# Mutating a minibinder against an EVE domain-containing protein

The target was an EVE domain-containing protein from Aquificales.

Target sequence: MKYFLLKTEPSSYSYDMLEKEGKTVWDGVKNPLAQKFIKSAKPEDMAYIYHTGDEKAIVGLAKIVSSAYQDPSGLFVFDIVPVRRLKRKISLSEIKSIDAFKDFYLVKMPRLSVMEVPEHLVKVIENLEQSL

Starting binder sequence: SYTERDERRFLRLINRLIREYERKFGSRLSEELKERIRRELRRDFKEELVETNGEDSEEIEMMMFLLLIFEVKEFNQ

Predicted complex (target, then binder):
């Protein structure tokens, strides 16, 4: 079971909108590295939802419920459902302050919108979620 | 548009990344695989130059190295 991180601008598509819809197709991702990550995902893999723009934070958890498939434009996409909001948001600023994340793609590759989250960093995110 | 300068930049980058891969993982890539990497990643490099206006070279380089790793894995499957 892998964890991914999916970036979205909340004015275009937010975690609130995902919750209301109950399910969505994660589409419109053109970056070739992000496409490789999408193609590597499997049903039951998990995904953190990250809000870009002014918020710049991990806000919620989703589940990937399909293998990747091509949409009409030929881009690979997959289906996700909401799981839960995080107990607290975890900001990009907080992530940048933690040495464990220094080489994490969220920090190193601002333009990458889909990435795998290494298991050891999933543990760090879980610990941050539970701290005050 | 993609220029001769862009192609020289790409070749310097990709050949360095191939050497870095071989050193890091202690393995030689076949000439067939190296040529496949150059072909596939040239396309990706062109696309990223357009998207970034040639900015963020450190991010482009990191992306290219990760794509190289994916190409090696796919070739060996």

All structures and effects reported here came from computational prediction, not from measurement.

## 1. Mutant p.Glu59Ala

With p.Glu59Ala applied, binding was predicted to persist essentially unchanged. Glu59, in binder helix 3, had rested against target Met109 and Arg111 and hydrogen-bonded to the Arg111 backbone. Alanine kept only the Met109 contact, so the interactions with Arg111 apparently contributed little. The starting design remained the running best.

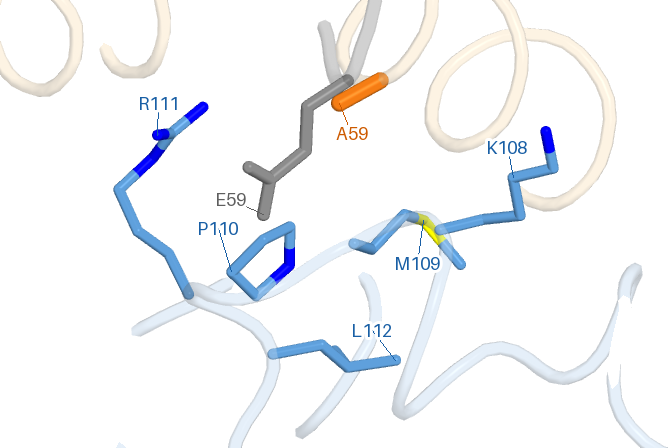
The p.Glu59Ala site, with the old side chain gray, the new one orange and target residues Lys108 to Leu112 blue. Only one of the repeated predictions is pictured each time, with dashes for its possible hydrogen bonds; the text follows the consensus of the predictions, so the two can differ.

## 2. Mutant p.Glu71Asp

The prediction for p.Glu71Asp amounted to a neutral change, and it was not kept. Both side chains formed a salt bridge from binder helix 3 to target Lys36, suggesting that this charge pair could tolerate an acid one carbon shorter.

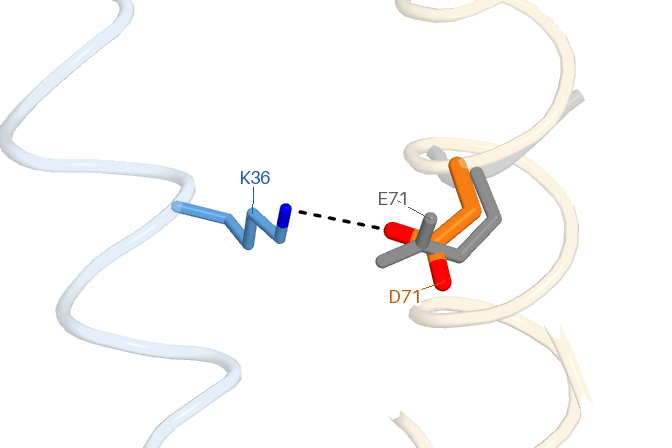
Binder mutation p.Glu71Asp beside target Lys36.

## 3. Mutant p.Met63Asn

When p.Met63Asn was introduced into the running best, predicted binding declined sharply. Met63, in binder helix 3, had lain against target Leu33 and Met109. The mutant could not be placed reliably on the target, leaving its contacts unknown, but a short, polar amide probably made a poor partner for those hydrophobic residues. Methionine was retained.

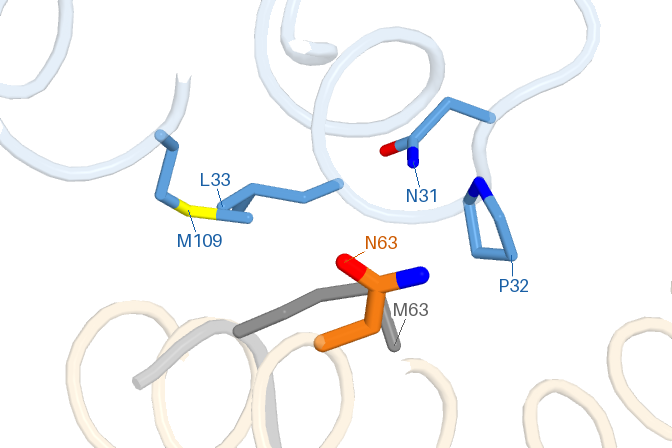
Binder mutation p.Met63Asn with target Asn31, Pro32, Leu33 and Met109.

## 4. Mutant p.Leu66Arg

On assessment, p.Leu66Arg was predicted to underperform the running best by a wide margin. Leu66, one turn further along binder helix 3, had touched target Leu33 and Tyr105, whereas arginine yielded no trustworthy model of the complex. The likely difficulty was the cost of burying a charge against a largely nonpolar surface. The mutation was dropped.

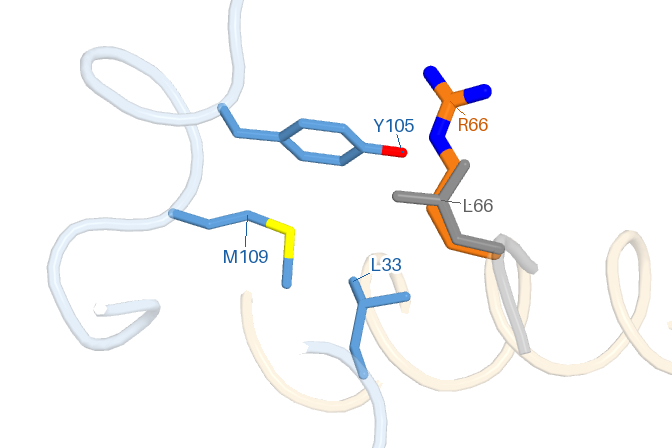
Binder mutation p.Leu66Arg with target Leu33, Tyr105 and Met109.

## 5. Mutant p.Met62Tyr

The p.Met62Tyr form of the binder was expected to grip the target less tightly. From helix 3, tyrosine preserved methionine's contacts with target Tyr105, Lys108 and Met109 and added a hydrogen bond to the Asp103 backbone. The contacts therefore did not explain the loss, although a rigid ring may have fitted less well than a flexible chain. Methionine stayed.

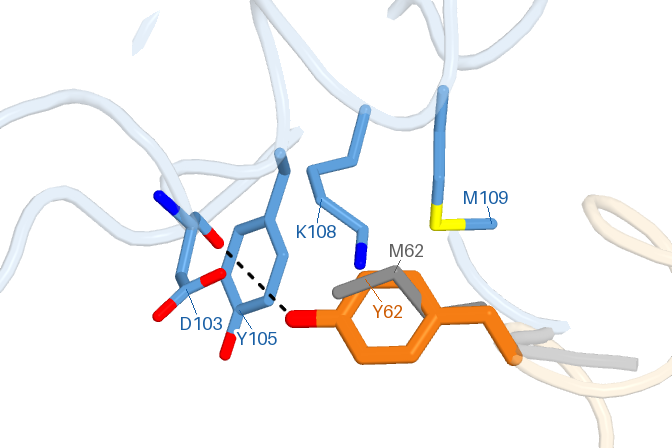
Binder mutation p.Met62Tyr with target Asp103, Tyr105, Lys108 and Met109.

## 6. Mutant p.Thr52Phe

For p.Thr52Phe, computed binding was higher, and the mutant became the running best. Both residues met target Arg111 from binder helix 2, but an aromatic ring offers arginine a broader surface and the possibility of a cation–π interaction. New contacts elsewhere may also have helped: binder Glu59 reached target Pro110, and binder Met63 reached target Arg111 and Leu112.

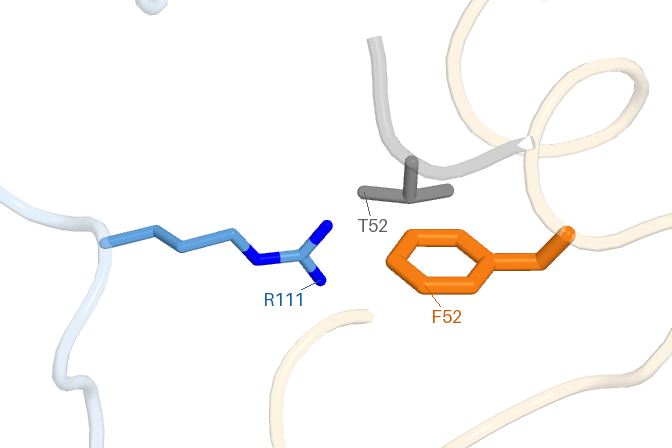
Binder mutation p.Thr52Phe beside target Arg111, with the old binder superimposed on the new pose.

## 7. Mutant p.Met62Ala and p.Leu66Tyr

When p.Met62Ala and p.Leu66Tyr were applied together, the hold on the target was predicted to weaken greatly. In binder helix 3, Met62 had lain against target Lys108 and Met109, whereas alanine only grazed Met109. Binder Tyr66 kept the target partners that leucine had by then: Leu33, Tyr105 and Met109. Lost packing at position 62 was a plausible cause, but this mutant could not separate the two effects. Neither mutation was kept.

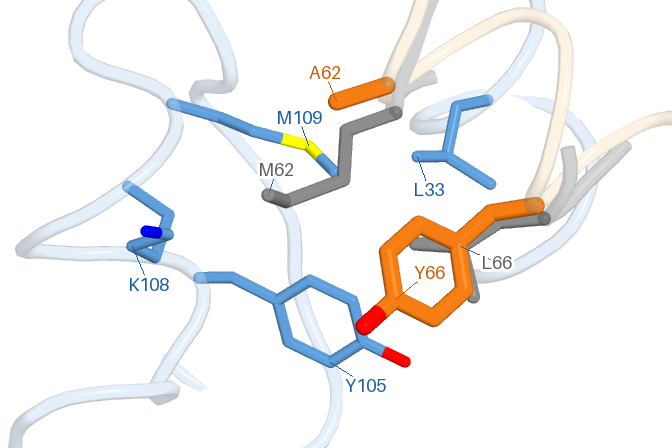
Binder mutations p.Met62Ala and p.Leu66Tyr with target Leu33, Tyr105, Lys108 and Met109.

## 8. Mutant p.Arg5Glu and p.Glu48Leu

Together, p.Arg5Glu and p.Glu48Leu amounted to a large predicted improvement, and both were carried forward. Position 5, in binder helix 1, made no stable target contact before or after. In helix 2, Glu48 had made none either, but leucine settled against target Pro32, whose nonpolar ring suits a hydrophobic neighbor.

Binder Glu47 also gained contact with target Pro32, and binder Glu51 packed against and hydrogen-bonded to target Asn31, while binder Glu59 lost target Pro110. The wider involvement of helix 2 could explain the gain, although neither mutation was tested alone.

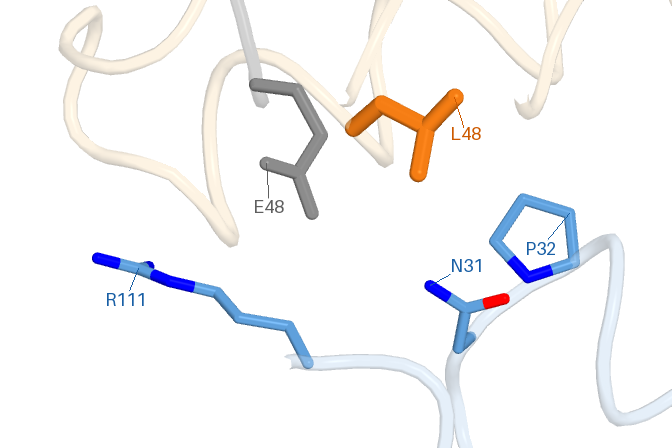
Binder mutation p.Glu48Leu with target Asn31, Pro32 and Arg111.

## 9. Mutant p.Asp44Gln

When p.Asp44Gln was introduced into the running best, modelled binding declined. Aspartate and glutamine both touched target Pro32 from binder helix 2, so the contacts left the difference unexplained. The negative charge may have suited a target site rich in lysine and arginine. Aspartate was retained.

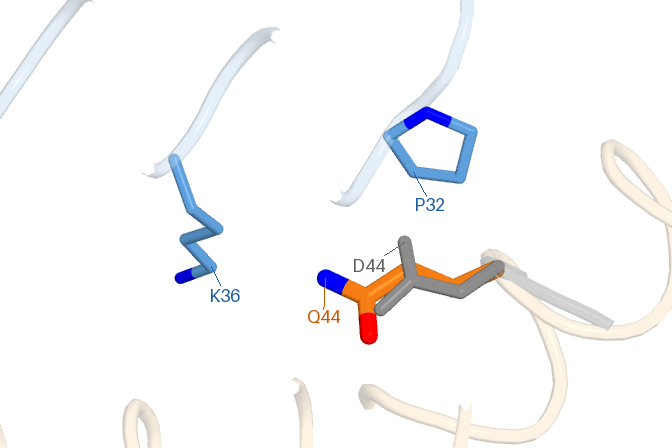
Binder mutation p.Asp44Gln with target Pro32 and Lys36.

## 10. Mutant p.Leu66Val

Once assessed, the p.Leu66Val binder was predicted to outperform the running best, which it replaced. Valine, in helix 3, kept contact with target Leu33 and Tyr105 but gave up Met109, while binder Glu59 regained target Pro110. The helix may have settled a little differently, but the contacts offered no clear reason for the gain.

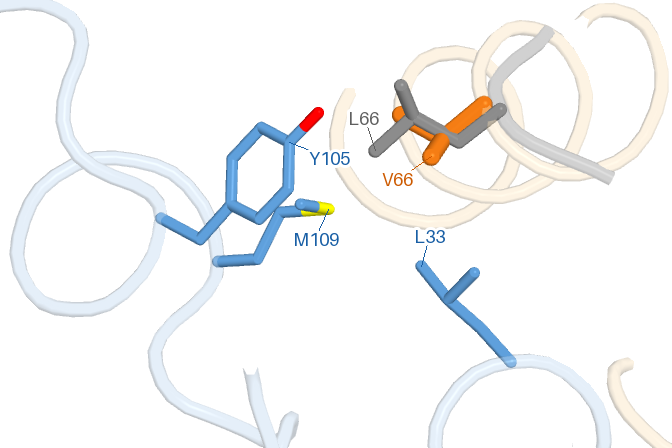
Binder mutation p.Leu66Val with target Leu33, Tyr105 and Met109.

## 11. Mutant p.Leu33Val

The p.Leu33Val form was predicted to grip the target about as tightly as the running best, and was set aside. This mutation altered the binder's own Leu33, in helix 2. Neither leucine nor valine made lasting contact with the target, consistent with a conservative change outside the interface.

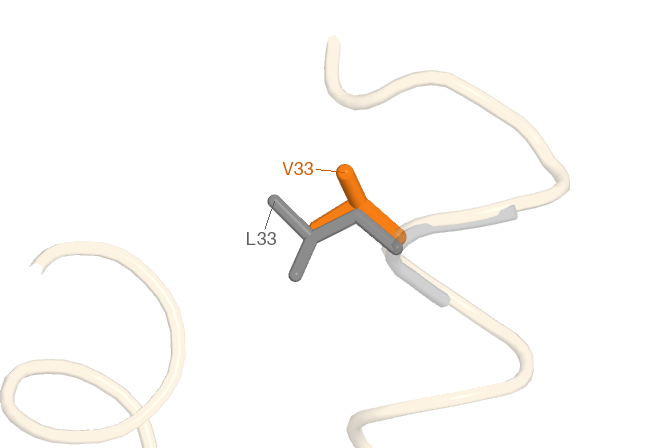
Binder mutation p.Leu33Val, with no target residue near enough to be drawn.

## 12. Mutant p.Val66Tyr

For p.Val66Tyr, predicted binding was steady, and valine stayed. Tyrosine touched target Leu33 and Tyr105, as valine had, and also reached Met109. This helix 3 position evidently had room for a ring, so small size alone was unlikely to explain valine's advantage over leucine. The result also pointed toward p.Met62Ala as the liability in mutant 7, although the surrounding sequence had since changed.

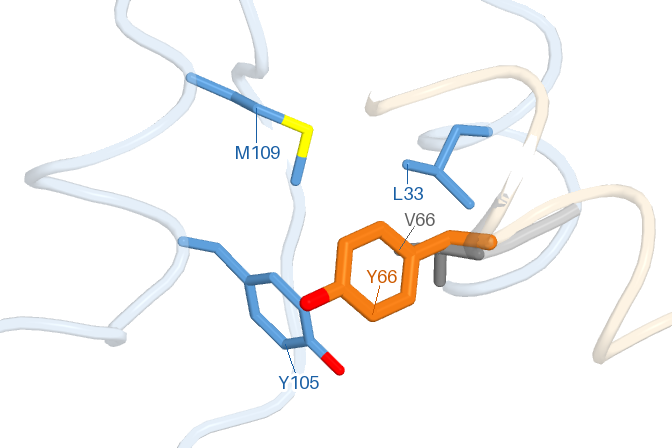
Binder mutation p.Val66Tyr with target Leu33, Tyr105 and Met109.

## 13. Mutant p.Phe52Trp

With p.Phe52Trp applied, the association was expected to weaken. Tryptophan lay against target Arg111 as phenylalanine had, but its helix 2 neighbor, binder Glu51, lost its packing against target Asn31. The larger ring system may have disturbed the local fit. Phenylalanine was retained.

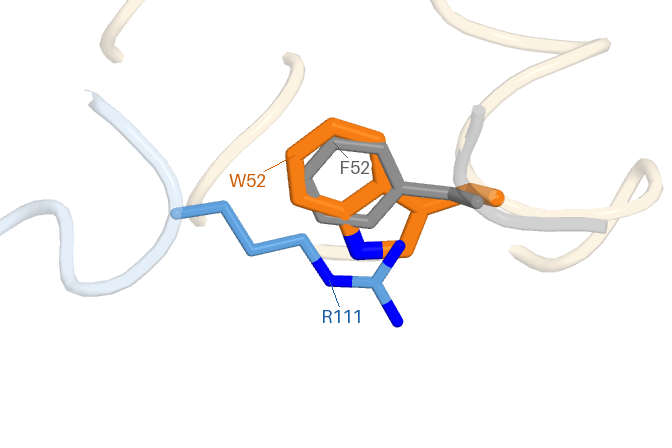
Binder mutation p.Phe52Trp beside target Arg111.

## 14. Mutant p.Leu33Val, p.Phe45Tyr and p.Ser57Pro

The computed verdict on p.Leu33Val, p.Phe45Tyr and p.Ser57Pro together was an improvement, and all three entered the running best. Binder positions 33 and 45, in helix 2, and 57, in helix 3, had no persistent target contact before or after. However, Asp56 in the binder's connecting loop gained a salt bridge to target Arg111, while binder Glu59 again lost target Pro110.

The effect was presumably indirect. Proline restricts the backbone and might have oriented the adjacent loop, but no single mutation could be credited, and p.Leu33Val alone had been neutral.

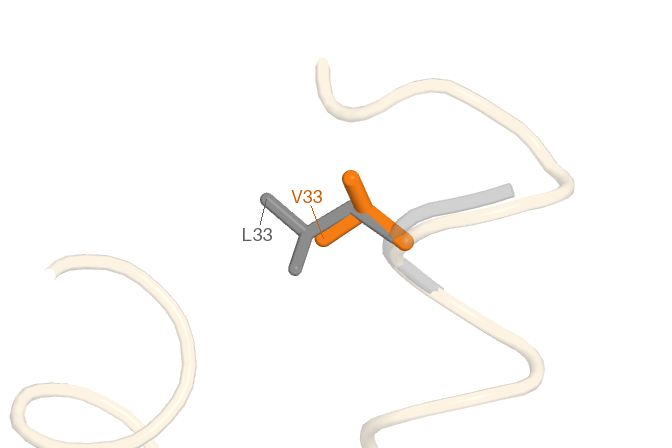
Binder mutation p.Leu33Val in the triple mutant, with no target residue close enough to appear.

## 15. Mutant p.Glu47Ser

When p.Glu47Ser was introduced into the running best, predicted binding held steady. Serine touched target Pro32 from binder helix 2 just as glutamate had, suggesting that this contact needed neither a long side chain nor a charge. The mutation was not adopted.

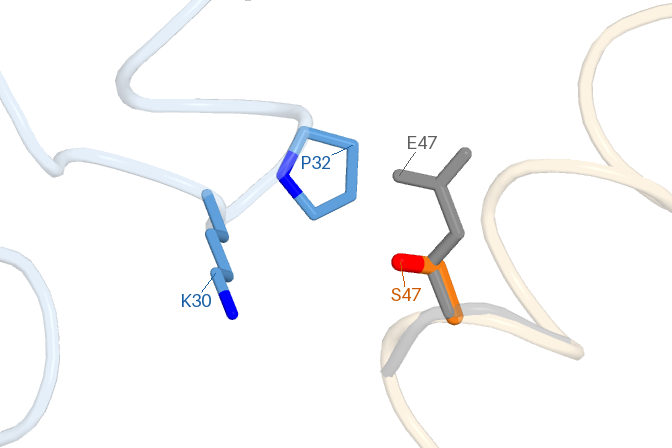
Binder mutation p.Glu47Ser with target Lys30 and Pro32.

## 16. Mutant p.Glu51His

On assessment, p.Glu51His fell short of the running best in predicted binding. Glu51, in binder helix 2, had packed against target Asn31 and hydrogen-bonded to it. Histidine lost both interactions and touched target Lys30 instead, which apparently did not compensate. Glutamate was retained.

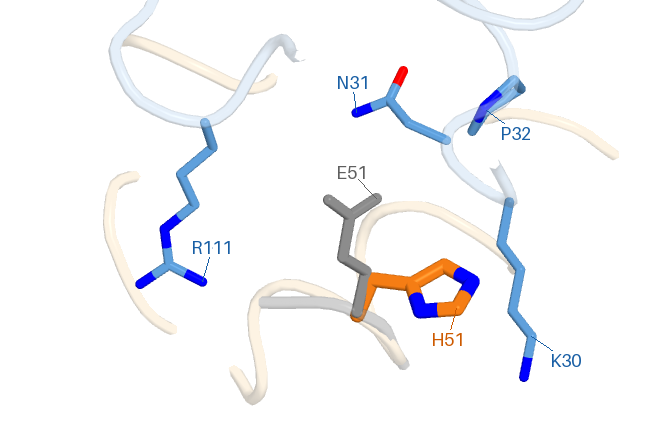
Binder mutation p.Glu51His with target Lys30, Asn31, Pro32 and Arg111.

## The final design

Mutant 14 was the best overall, with a confidently modelled interface and far better predicted binding than the starting design. It carried p.Arg5Glu, p.Leu33Val, p.Phe45Tyr, p.Glu48Leu, p.Thr52Phe, p.Ser57Pro and p.Leu66Val.

Final binder sequence: SYTEEDERRFLRLINRLIREYERKFGSRLSEEVKERIRRELRRDYKELLVEFNGEDPEEIEMMMFVLLIFEVKEFNQ

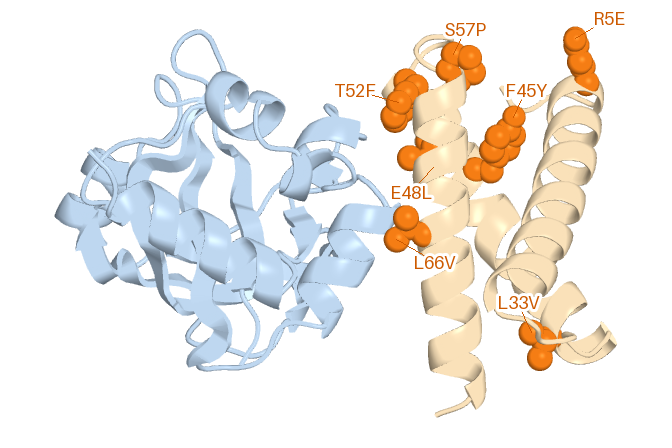
The final complex, with the target pale blue, the binder pale orange and side chains that differ from the start shown as orange spheres.

## What this target wants from a binder

The predictions favored a hydrophobic face on binder helix 3, centered on target Leu33 and Met109. Methionine was preferred at binder positions 62 and 63, while position 66 accepted valine or tyrosine. Binder Leu67 and Phe70 completed this face, together covering target Pro32, Leu33, Lys36 and Phe37, but were never varied.

On binder helix 2, the favored arrangement placed Phe52 against target Arg111, Glu51 in a hydrogen bond with target Asn31, and Asp44 and Leu48 against target Pro32, although Leu48 was introduced only as part of a pair. Acidic side chains met the target's positive charges: binder Glu55 and Asp56 paired with Arg111, and binder Glu71 and Glu74 with Lys36. Binder positions 47, 59 and 71 each tolerated the one smaller residue tried.

The predictions weighed most heavily against putting asparagine at 63 or arginine at 66 into the hydrophobic face, and against combining alanine at 62 with tyrosine at 66. They also disfavored tyrosine at 62, tryptophan at 52, glutamine at 44 and histidine at 51. Extra bulk or an added hydrogen bond did not by itself raise predicted binding, which seemed to depend more on matching each side chain to its own patch of the target.